# An antibody Fv against a YbgC/YbaW family thioester hydrolase

The target was a YbgC/YbaW family acyl-CoA thioester hydrolase from Pseudomonadota: MARKFRTSLDIRWGDLDAFNHVSNVAYLRYIEECRAQWMDSVPSHWQGPETGPVVANININYRQAIVWPARIEVSLKPLSPGRSSIKLEHEIRALDAEGRVGELYADATSTLVWIDKKSGESVPLPVSIRELAAAED

The starting binder was an antibody Fv with these heavy and light variable domains: VH: QVQLVQSGAEVKKPGASVKVSCKASGYTFTSYFMHWVRQAPGQGLEWMGYIFLVINARKYNEKFKGKATMTSDTSASTAYMELSSLRSDDTAVYYCARFDADDETMDYWGQGTTVTVSS VL: DIVMTQSPSTLSASVGDRVTITCKASQSVYNYLAWYQQKPGKAPKLLISDAKTLQSGVPSRFSGSGSGTEFTLTISSLQPDDFATYFCQQREDYPFTFGQGTKLEIK

Here is the predicted structure of the unmutated complex.
Amino acid sequence: MARKFRTSLDIRWGDLDAFNHVSNVAYLRYIEECRAQWMDSVPSHWQGPETGPVVANININYRQAIVWPARIEVSLKPLSPGRSSIKLEHEIRALDAEGRVGELYADATSTLVWIDKKSGESVPLPVSIRELAAAED
Amino acid sequence: QVQLVQSGAEVKKPGASVKVSCKASGYTFTSYFMHWVRQAPGQGLEWMGYIFLVINARKYNEKFKGKATMTSDTSASTAYMELSSLRSDDTAVYYCARFDADDETMDYWGQGTTVTVSS
Amino acid sequence: DIVMTQSPSTLSASVGDRVTITCKASQSVYNYLAWYQQKPGKAPKLLISDAKTLQSGVPSRFSGSGSGTEFTLTISSLQPDDFATYFCQQREDYPFTFGQGTKLEIK
Repeated sequence: MARKFRTSLDIRWGDLDAFNHVSNVAYLRYIEECRAQWMDSVPSHWQGPETGPVVANININYRQAIVWPARIEVSLKPLSPGRSSIKLEHEIRALDAEGRVGELYADATSTLVWIDKKSGESVPLPVSIRELAAAED
Repeated sequence: QVQLVQSGAEVKKPGASVKVSCKASGYTFTSYFMHWVRQAPGQGLEWMGYIFLVINARKYNEKFKGKATMTSDTSASTAYMELSSLRSDDTAVYYCARFDADDETMDYWGQGTTVTVSS
Repeated sequence: DIVMTQSPSTLSASVGDRVTITCKASQSVYNYLAWYQQKPGKAPKLLISDAKTLQSGVPSRFSGSGSGTEFTLTISSLQPDDFATYFCQQREDYPFTFGQGTKLEIK
């Protein structure tokens, strides 16, 4: 069972839309931040001058609005990697002052594809990413 | 519903060129690869290459470099393959196929376009 | 190029038979192998991905096995709809390549 990666962050006033709710675009930025931290958690670089990931798709379900002020937990669970791609499951949940995880604000899936930056062709996942995705609790 | 509809059959003389179209519907065109596969009469399947529509990048089977040119029109959700300097051995059925990065499979195929090259 | 060799090239069988089609790779393709079915005048249809994963809507009488260099497609109880040509395809390395095909005919 792949290890779930978690991070927390405070909602910023600038994340709000005209209805005083966190804008739909901001949820994607929270997911991106969590994903970057997950990939950066290995000692070796997950990208370099020659290869790197692109996001092929994201599917997100907005379950509940987030209002300011709030603290959230963003989590990521890698699924079985392919040759060049990896699918990720995401959740955004409420986080209280005691660090308890609460109700679900959103869930999502995303797919990354590693490419050669010169040619654009798909390439095998870096060993470091494959090992990170295989990590278990 | 995912659907790939290809342009109609073509009859060409040697030396001419042909442009096959593949119109996609029922999914987000720019989130997938589009592969091209050919099948000569009575023969097996041969992979020609793909265009990765997320970044508009192409990979050709070396056998078809200089012969095939893959392009797309995102506003029309249409992929194209142009074959140049046609020869009789370019006679085949040409398929487009969506390649799903999630599962890494060619999961949906067009109906095929027959290209016949004869003098 | 990775050469994919299928056997047999033609297989005659009756409804209800158990049939097995073999695909050999010239080097390891790990589990990056798919099986396709093609009927005359039609586009190929994906049956199995990653050597063993049955695609949605494909009958459970189809199964795949193997890894590395040797793979099999098995139909446990042949139905009239199963008479077709079957292709394996590797995606380990460029160019992606197909086997030459196995034609499954009614006896």

The site comprised two target loops and the neighbouring strands. The loop from target G82 to S84 met CDR-H3, CDR-L1 and CDR-L3, while the loop from target G120 to S122 met CDR-H1, CDR-H2 and CDR-L3. On the strands, target V54, A56, V113 and I115 offered a nonpolar surface to CDR-H2, and target N57, S85 and T111 a more polar one to CDR-H3. Residues are numbered sequentially along each chain.

All structures and outcomes here were computed, and remain predictions untested by experiment. Each step made one substitution in the best design so far, called the reference.

## The loop around target R83

Step 1 made light Y32D in CDR-L1, replacing a ring that lay against target R83. The substitution was expected to lower affinity, and the reference was kept. The variant could not be placed on the target with confidence. Although aspartate can pair with arginine, its short side chain probably could not replace the broad surface of a ring.

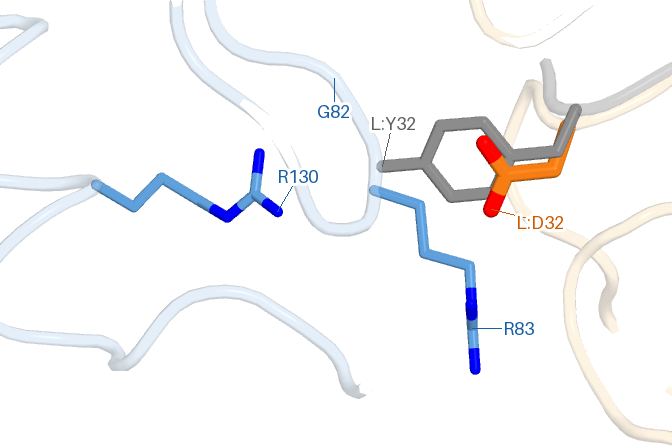
Light Y32D is shown near target G82, R83 and R130, with the old side chain in gray, the new one in orange and the target residues in blue. In every panel, a dashed line is a polar contact in that particular model; some don't hold up in repeat predictions, and the text doesn't count them.

Step 2 made light E92D in CDR-L3, where the glutamate's backbone formed a hydrogen bond to target R83. This pushed predicted binding sharply downward, and the variant was set aside. No reliable bound arrangement emerged. Since aspartate preserved both the charge and the backbone groups, the known contact did not explain the loss.

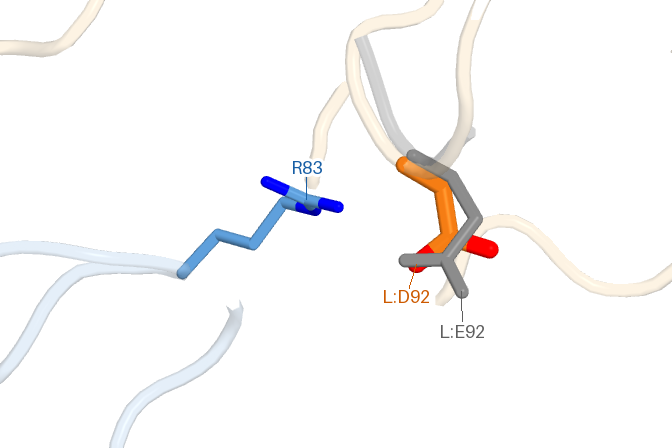
Light E92D is shown beside target R83.

Step 3 made heavy E104S in CDR-H3. The glutamate had rested against target G82 and R83, forming hydrogen bonds to the backbone of target R83, S84 and S85 and to the S85 side chain. In the calculation, serine appeared to compromise binding severely, and it was not retained. The geometry of the complex became uncertain. A short side chain with one hydroxyl presumably could not reach and satisfy the groups gathered around the carboxylate.

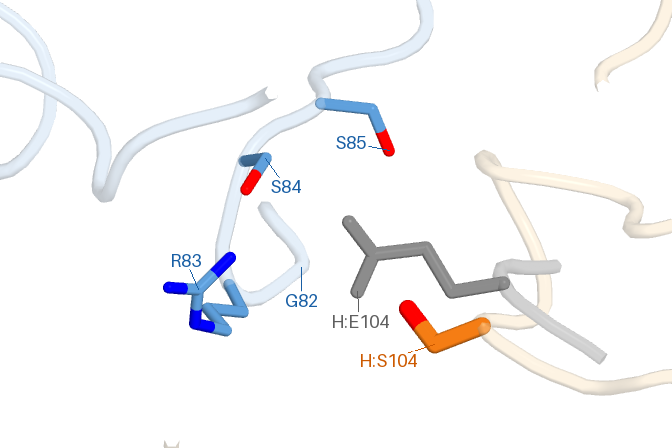
Heavy E104S is overlaid on the reference pose, with target G82, R83, S84 and S85.

## Contacts of CDR-H2 and the light chain

Step 4 made heavy V54I in CDR-H2, enlarging a valine that touched target A56. With isoleucine, the binder was predicted to grip the target far less well, so valine stayed. The modelling gave no dependable placement. The fit against the strand may have been too close to admit even one more carbon.

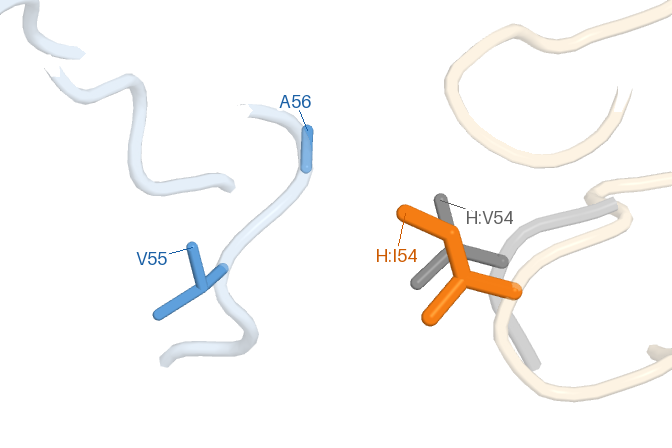
Heavy V54I is shown with target V55 and A56.

Step 5 made light Y32F, removing the hydroxyl from the ring beside target R83. The computed verdict was an improved binder, which became the reference. Phenylalanine kept the contact with target R83 and also met target G82. The ring seemed to be the useful part of the residue, and without the hydroxyl it may have settled closer to the loop.

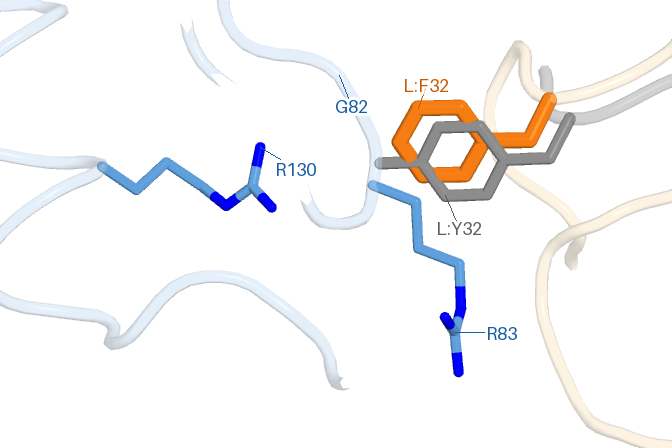
Light Y32F is shown with target G82, R83 and R130.

Step 6 made heavy K59H in CDR-H2, where lysine lay along target E121 and formed a salt bridge with it. The substitution was expected to leave affinity about the same, and the reference kept its lysine. Histidine still touched target E121, with a hydrogen bond in place of the salt bridge. A polar partner apparently served this glutamate about as well as a fully charged one.

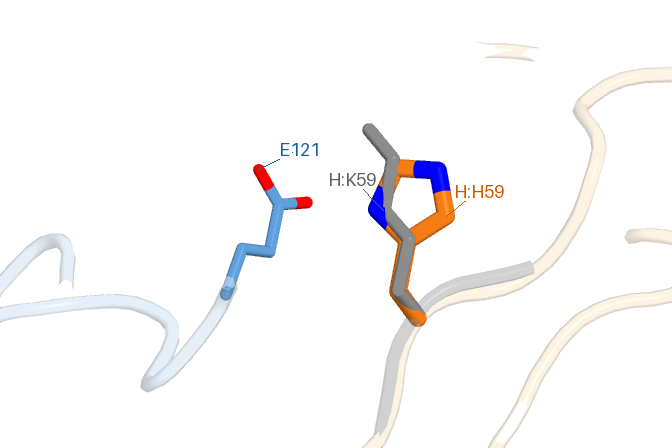
Heavy K59H is shown beside target E121.

Step 7 made light R91T in CDR-L3, at a residue whose main chain was hydrogen-bonded to target R83. The change drove modelled binding steeply down and was dropped. No convincing complex was obtained. The main-chain contact alone did not account for this, though the arginine may have helped to support the surrounding binder loops.

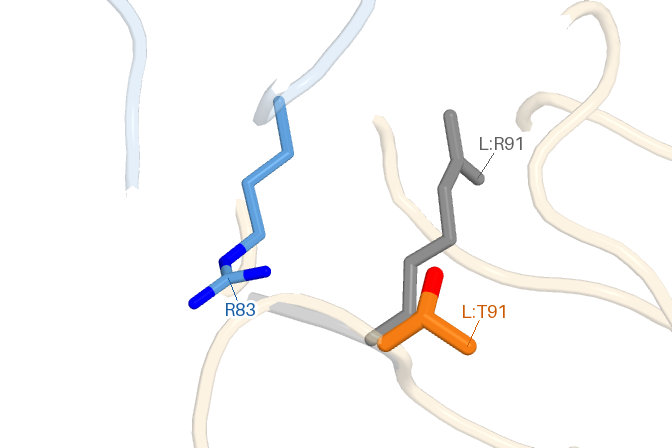
Light R91T is shown beside target R83.

## CDR-H3 at the polar strand surface

Step 8 made heavy A101Y, where the alanine's backbone formed a hydrogen bond to target S85. According to the model, tyrosine greatly weakened binding, and alanine remained. The variant had no well-defined position on the target. A large aromatic side chain probably lacked room where CDR-H3 approached the strands so closely.

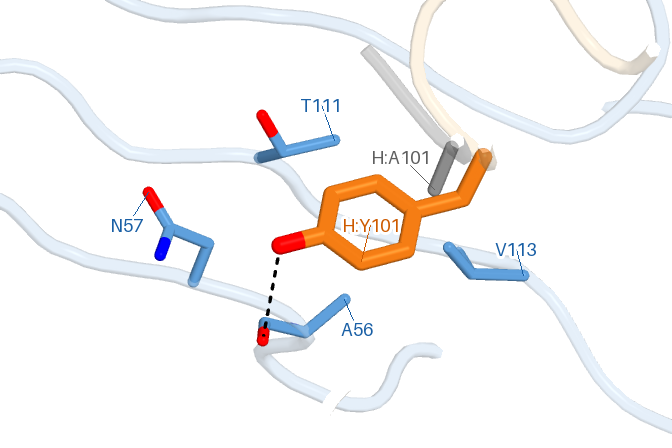
Heavy A101Y is shown with target A56, N57, T111 and V113.

Step 9 made heavy D102Y, replacing an aspartate that was hydrogen-bonded to target N57 and T111. With tyrosine, the predicted hold on the target was much poorer, and the reference stood. The new contacts could not be assigned reliably. Crowding against the strands was a plausible cause, although this substitution altered size, charge and hydrogen bonding together.

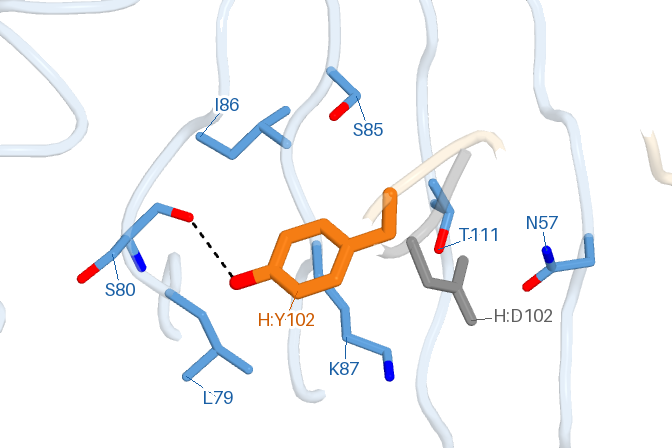
Heavy D102Y is shown among target residues including N57, S85, K87 and T111.

Step 10 made heavy D102S, replacing the same aspartate with its bonds to target N57 and T111. The prediction this time was a stronger binder, and it became the reference, carrying light F32 with it. Serine sat against target T111 and made neither hydrogen bond. Those bonds may not have repaid the cost of stripping water from a carboxylate, whereas a small neutral residue could occupy the space more cheaply. By inference, tyrosine had suffered more from its bulk than from the lost bonds.

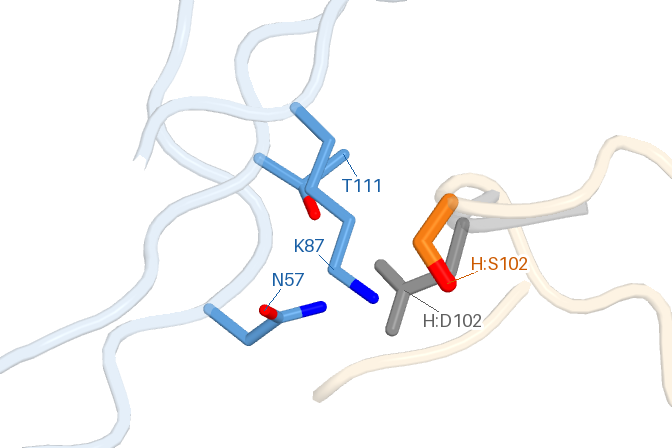
Heavy D102S is shown with target N57, K87 and T111.

Step 11 made heavy E104Y. In this reference, the glutamate touched target G82, R83 and S85 and retained its hydrogen bonds along target R83 to S85. The substitution was expected to reduce affinity greatly and was not adopted. No trustworthy binding mode was found. As neither a small nor a large hydroxyl-bearing residue had replaced it, glutamate probably supplied a needed combination of charge and reach.

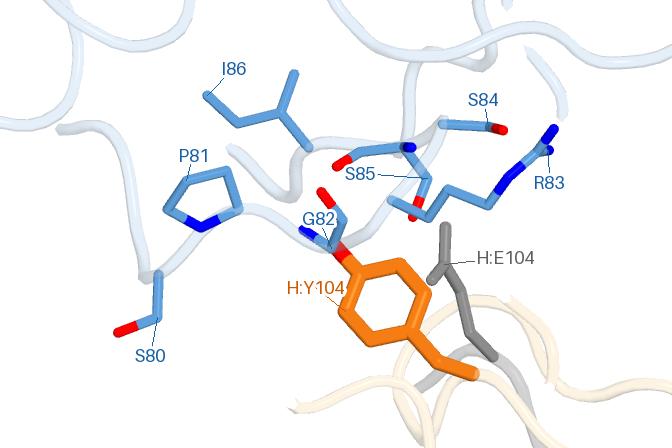
Heavy E104Y is overlaid on the reference pose, with the target segment from S80 to I86.

## Nonpolar contacts on the strands and loops

Step 12 made heavy I55D in CDR-H2, where isoleucine nestled against target V54, I115 and G120. This sent predicted binding far lower, and isoleucine was kept. The model could not settle on a bound orientation. Aspartate would likely have removed hydrophobic contact while bringing a charge to a surface poorly suited to compensate for it.

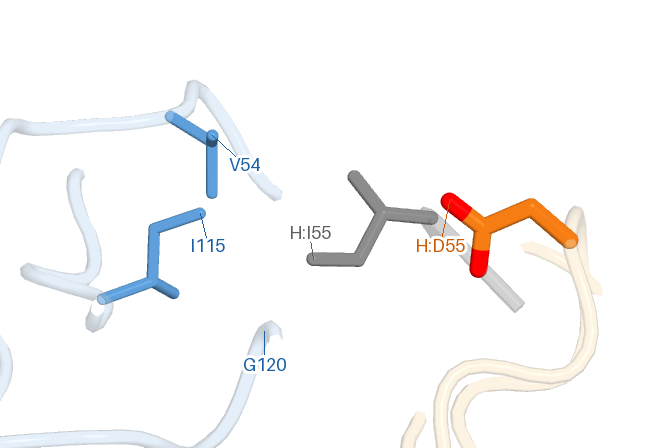
Heavy I55D is overlaid on the reference pose, with target V54, I115 and G120.

Step 13 made light F32V, exchanging the ring that covered target G82 and R83 for a branched side chain. In the calculation, valine appeared to weaken binding, so phenylalanine stayed. Valine made no consistent contact with the target. Taken with the aspartate and tyrosine forms, this suggested that the position called for the reach and flat face of a ring, beyond nonpolar character alone.

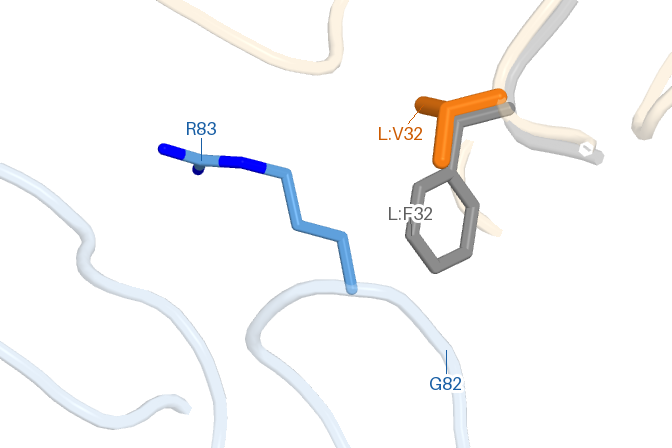
Light F32V is shown with target G82 and R83.

## Hydrogen bonds involving the main chain

Step 14 made light R91D, reversing the charge of a residue that bonded to target R83 through its backbone. With aspartate, the binder was modelled as holding the target far more weakly, and arginine was retained. Its placement on the target was unresolved. Threonine and aspartate had both fared badly, which pointed to a structural role for the arginine side chain that its target contact did not reveal.

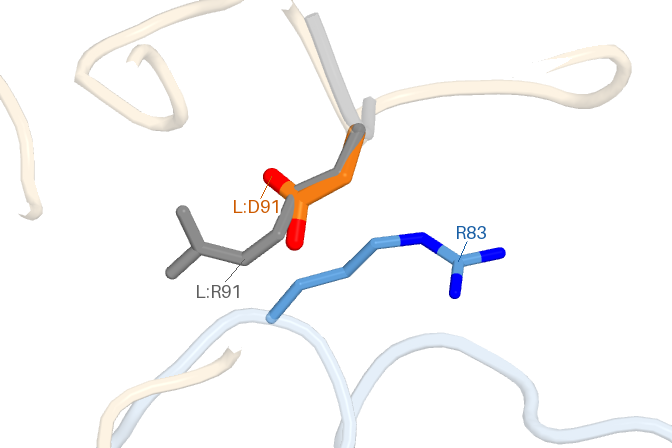
Light R91D is shown beside target R83.

Step 15 made heavy Y50H in CDR-H2, where tyrosine formed a hydrogen bond to the backbone of target S122. The computed verdict was a severely impaired binder, leaving the reference unchanged. No credible docked structure resulted. Histidine can also form hydrogen bonds, but it was probably too short to span the distance covered by the tyrosine.

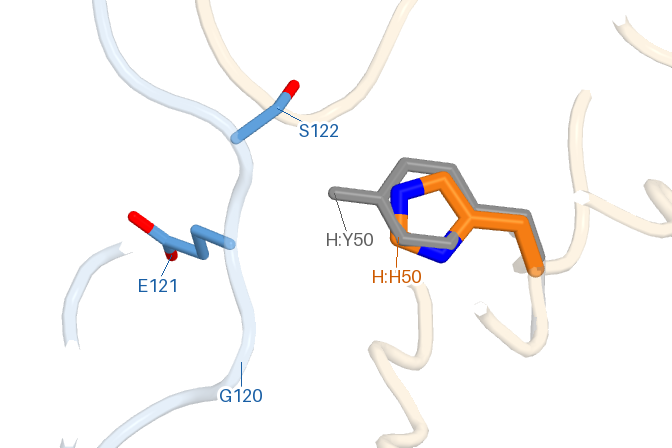
Heavy Y50H is shown with target G120, E121 and S122.

Step 16 made heavy A101P in CDR-H3, at the alanine whose backbone bonded to target S85. The substitution was expected to raise affinity, and the variant became the reference. Proline preserved that hydrogen bond and added a contact with target T111. Its compact ring seemed to fill a space too small for tyrosine, and it may also have stiffened the loop in a shape suited to binding.

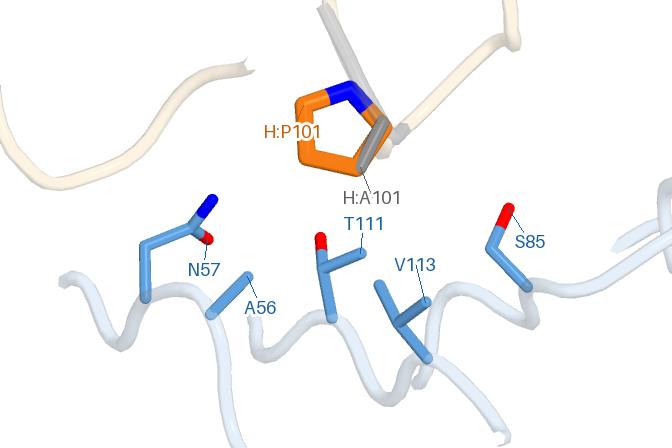
Heavy A101P is shown with target A56, N57, S85, T111 and V113.

## The interface as a whole

The best design overall combined light Y32F, heavy D102S and heavy A101P: VH: QVQLVQSGAEVKKPGASVKVSCKASGYTFTSYFMHWVRQAPGQGLEWMGYIFLVINARKYNEKFKGKATMTSDTSASTAYMELSSLRSDDTAVYYCARFDPSDETMDYWGQGTTVTVSS VL: DIVMTQSPSTLSASVGDRVTITCKASQSVYNFLAWYQQKPGKAPKLLISDAKTLQSGVPSRFSGSGSGTEFTLTISSLQPDDFATYFCQQREDYPFTFGQGTKLEIK

It was predicted to bind far better than the starting Fv, and its interface was modelled with confidence.

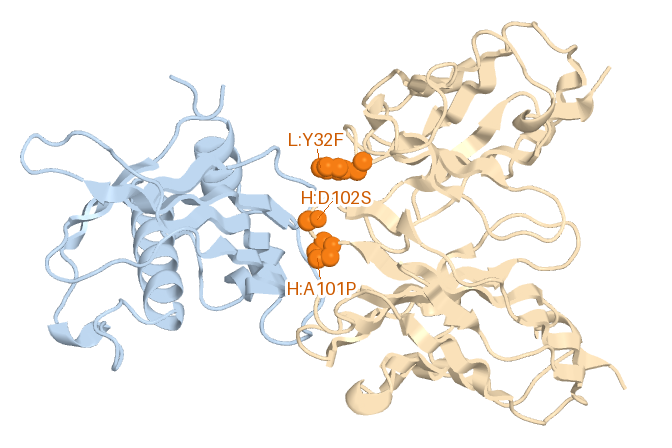
The whole final complex is shown with the target in pale blue, the binder in pale orange and the side chains that differ from the start as orange spheres.

At the loop around target R83, the predictions favored glutamate at heavy 104 to engage the backbone, and an aromatic ring at light 32, with phenylalanine preferred to tyrosine. Near target T111 they favored compact, uncharged residues: proline at heavy 101 and serine at heavy 102. On the nonpolar strand surface they preferred valine at heavy 54 and isoleucine at heavy 55, alongside heavy F52, which was never varied. At the other loop they favored tyrosine at heavy 50 to reach target S122, while heavy 59 accepted either lysine or histidine opposite target E121.

The predictions disfavored tyrosine at heavy 101, 102 or 104, a negative charge at heavy 55, and shorter side chains at heavy 50, heavy 104 or light 32. They also favored retaining light R91 and E92, even though both bonded to the target only through their backbones. Chemical similarity was no assurance of a small effect, since one carbon added at heavy 54 or removed at light 92 was enough to bring a large predicted loss.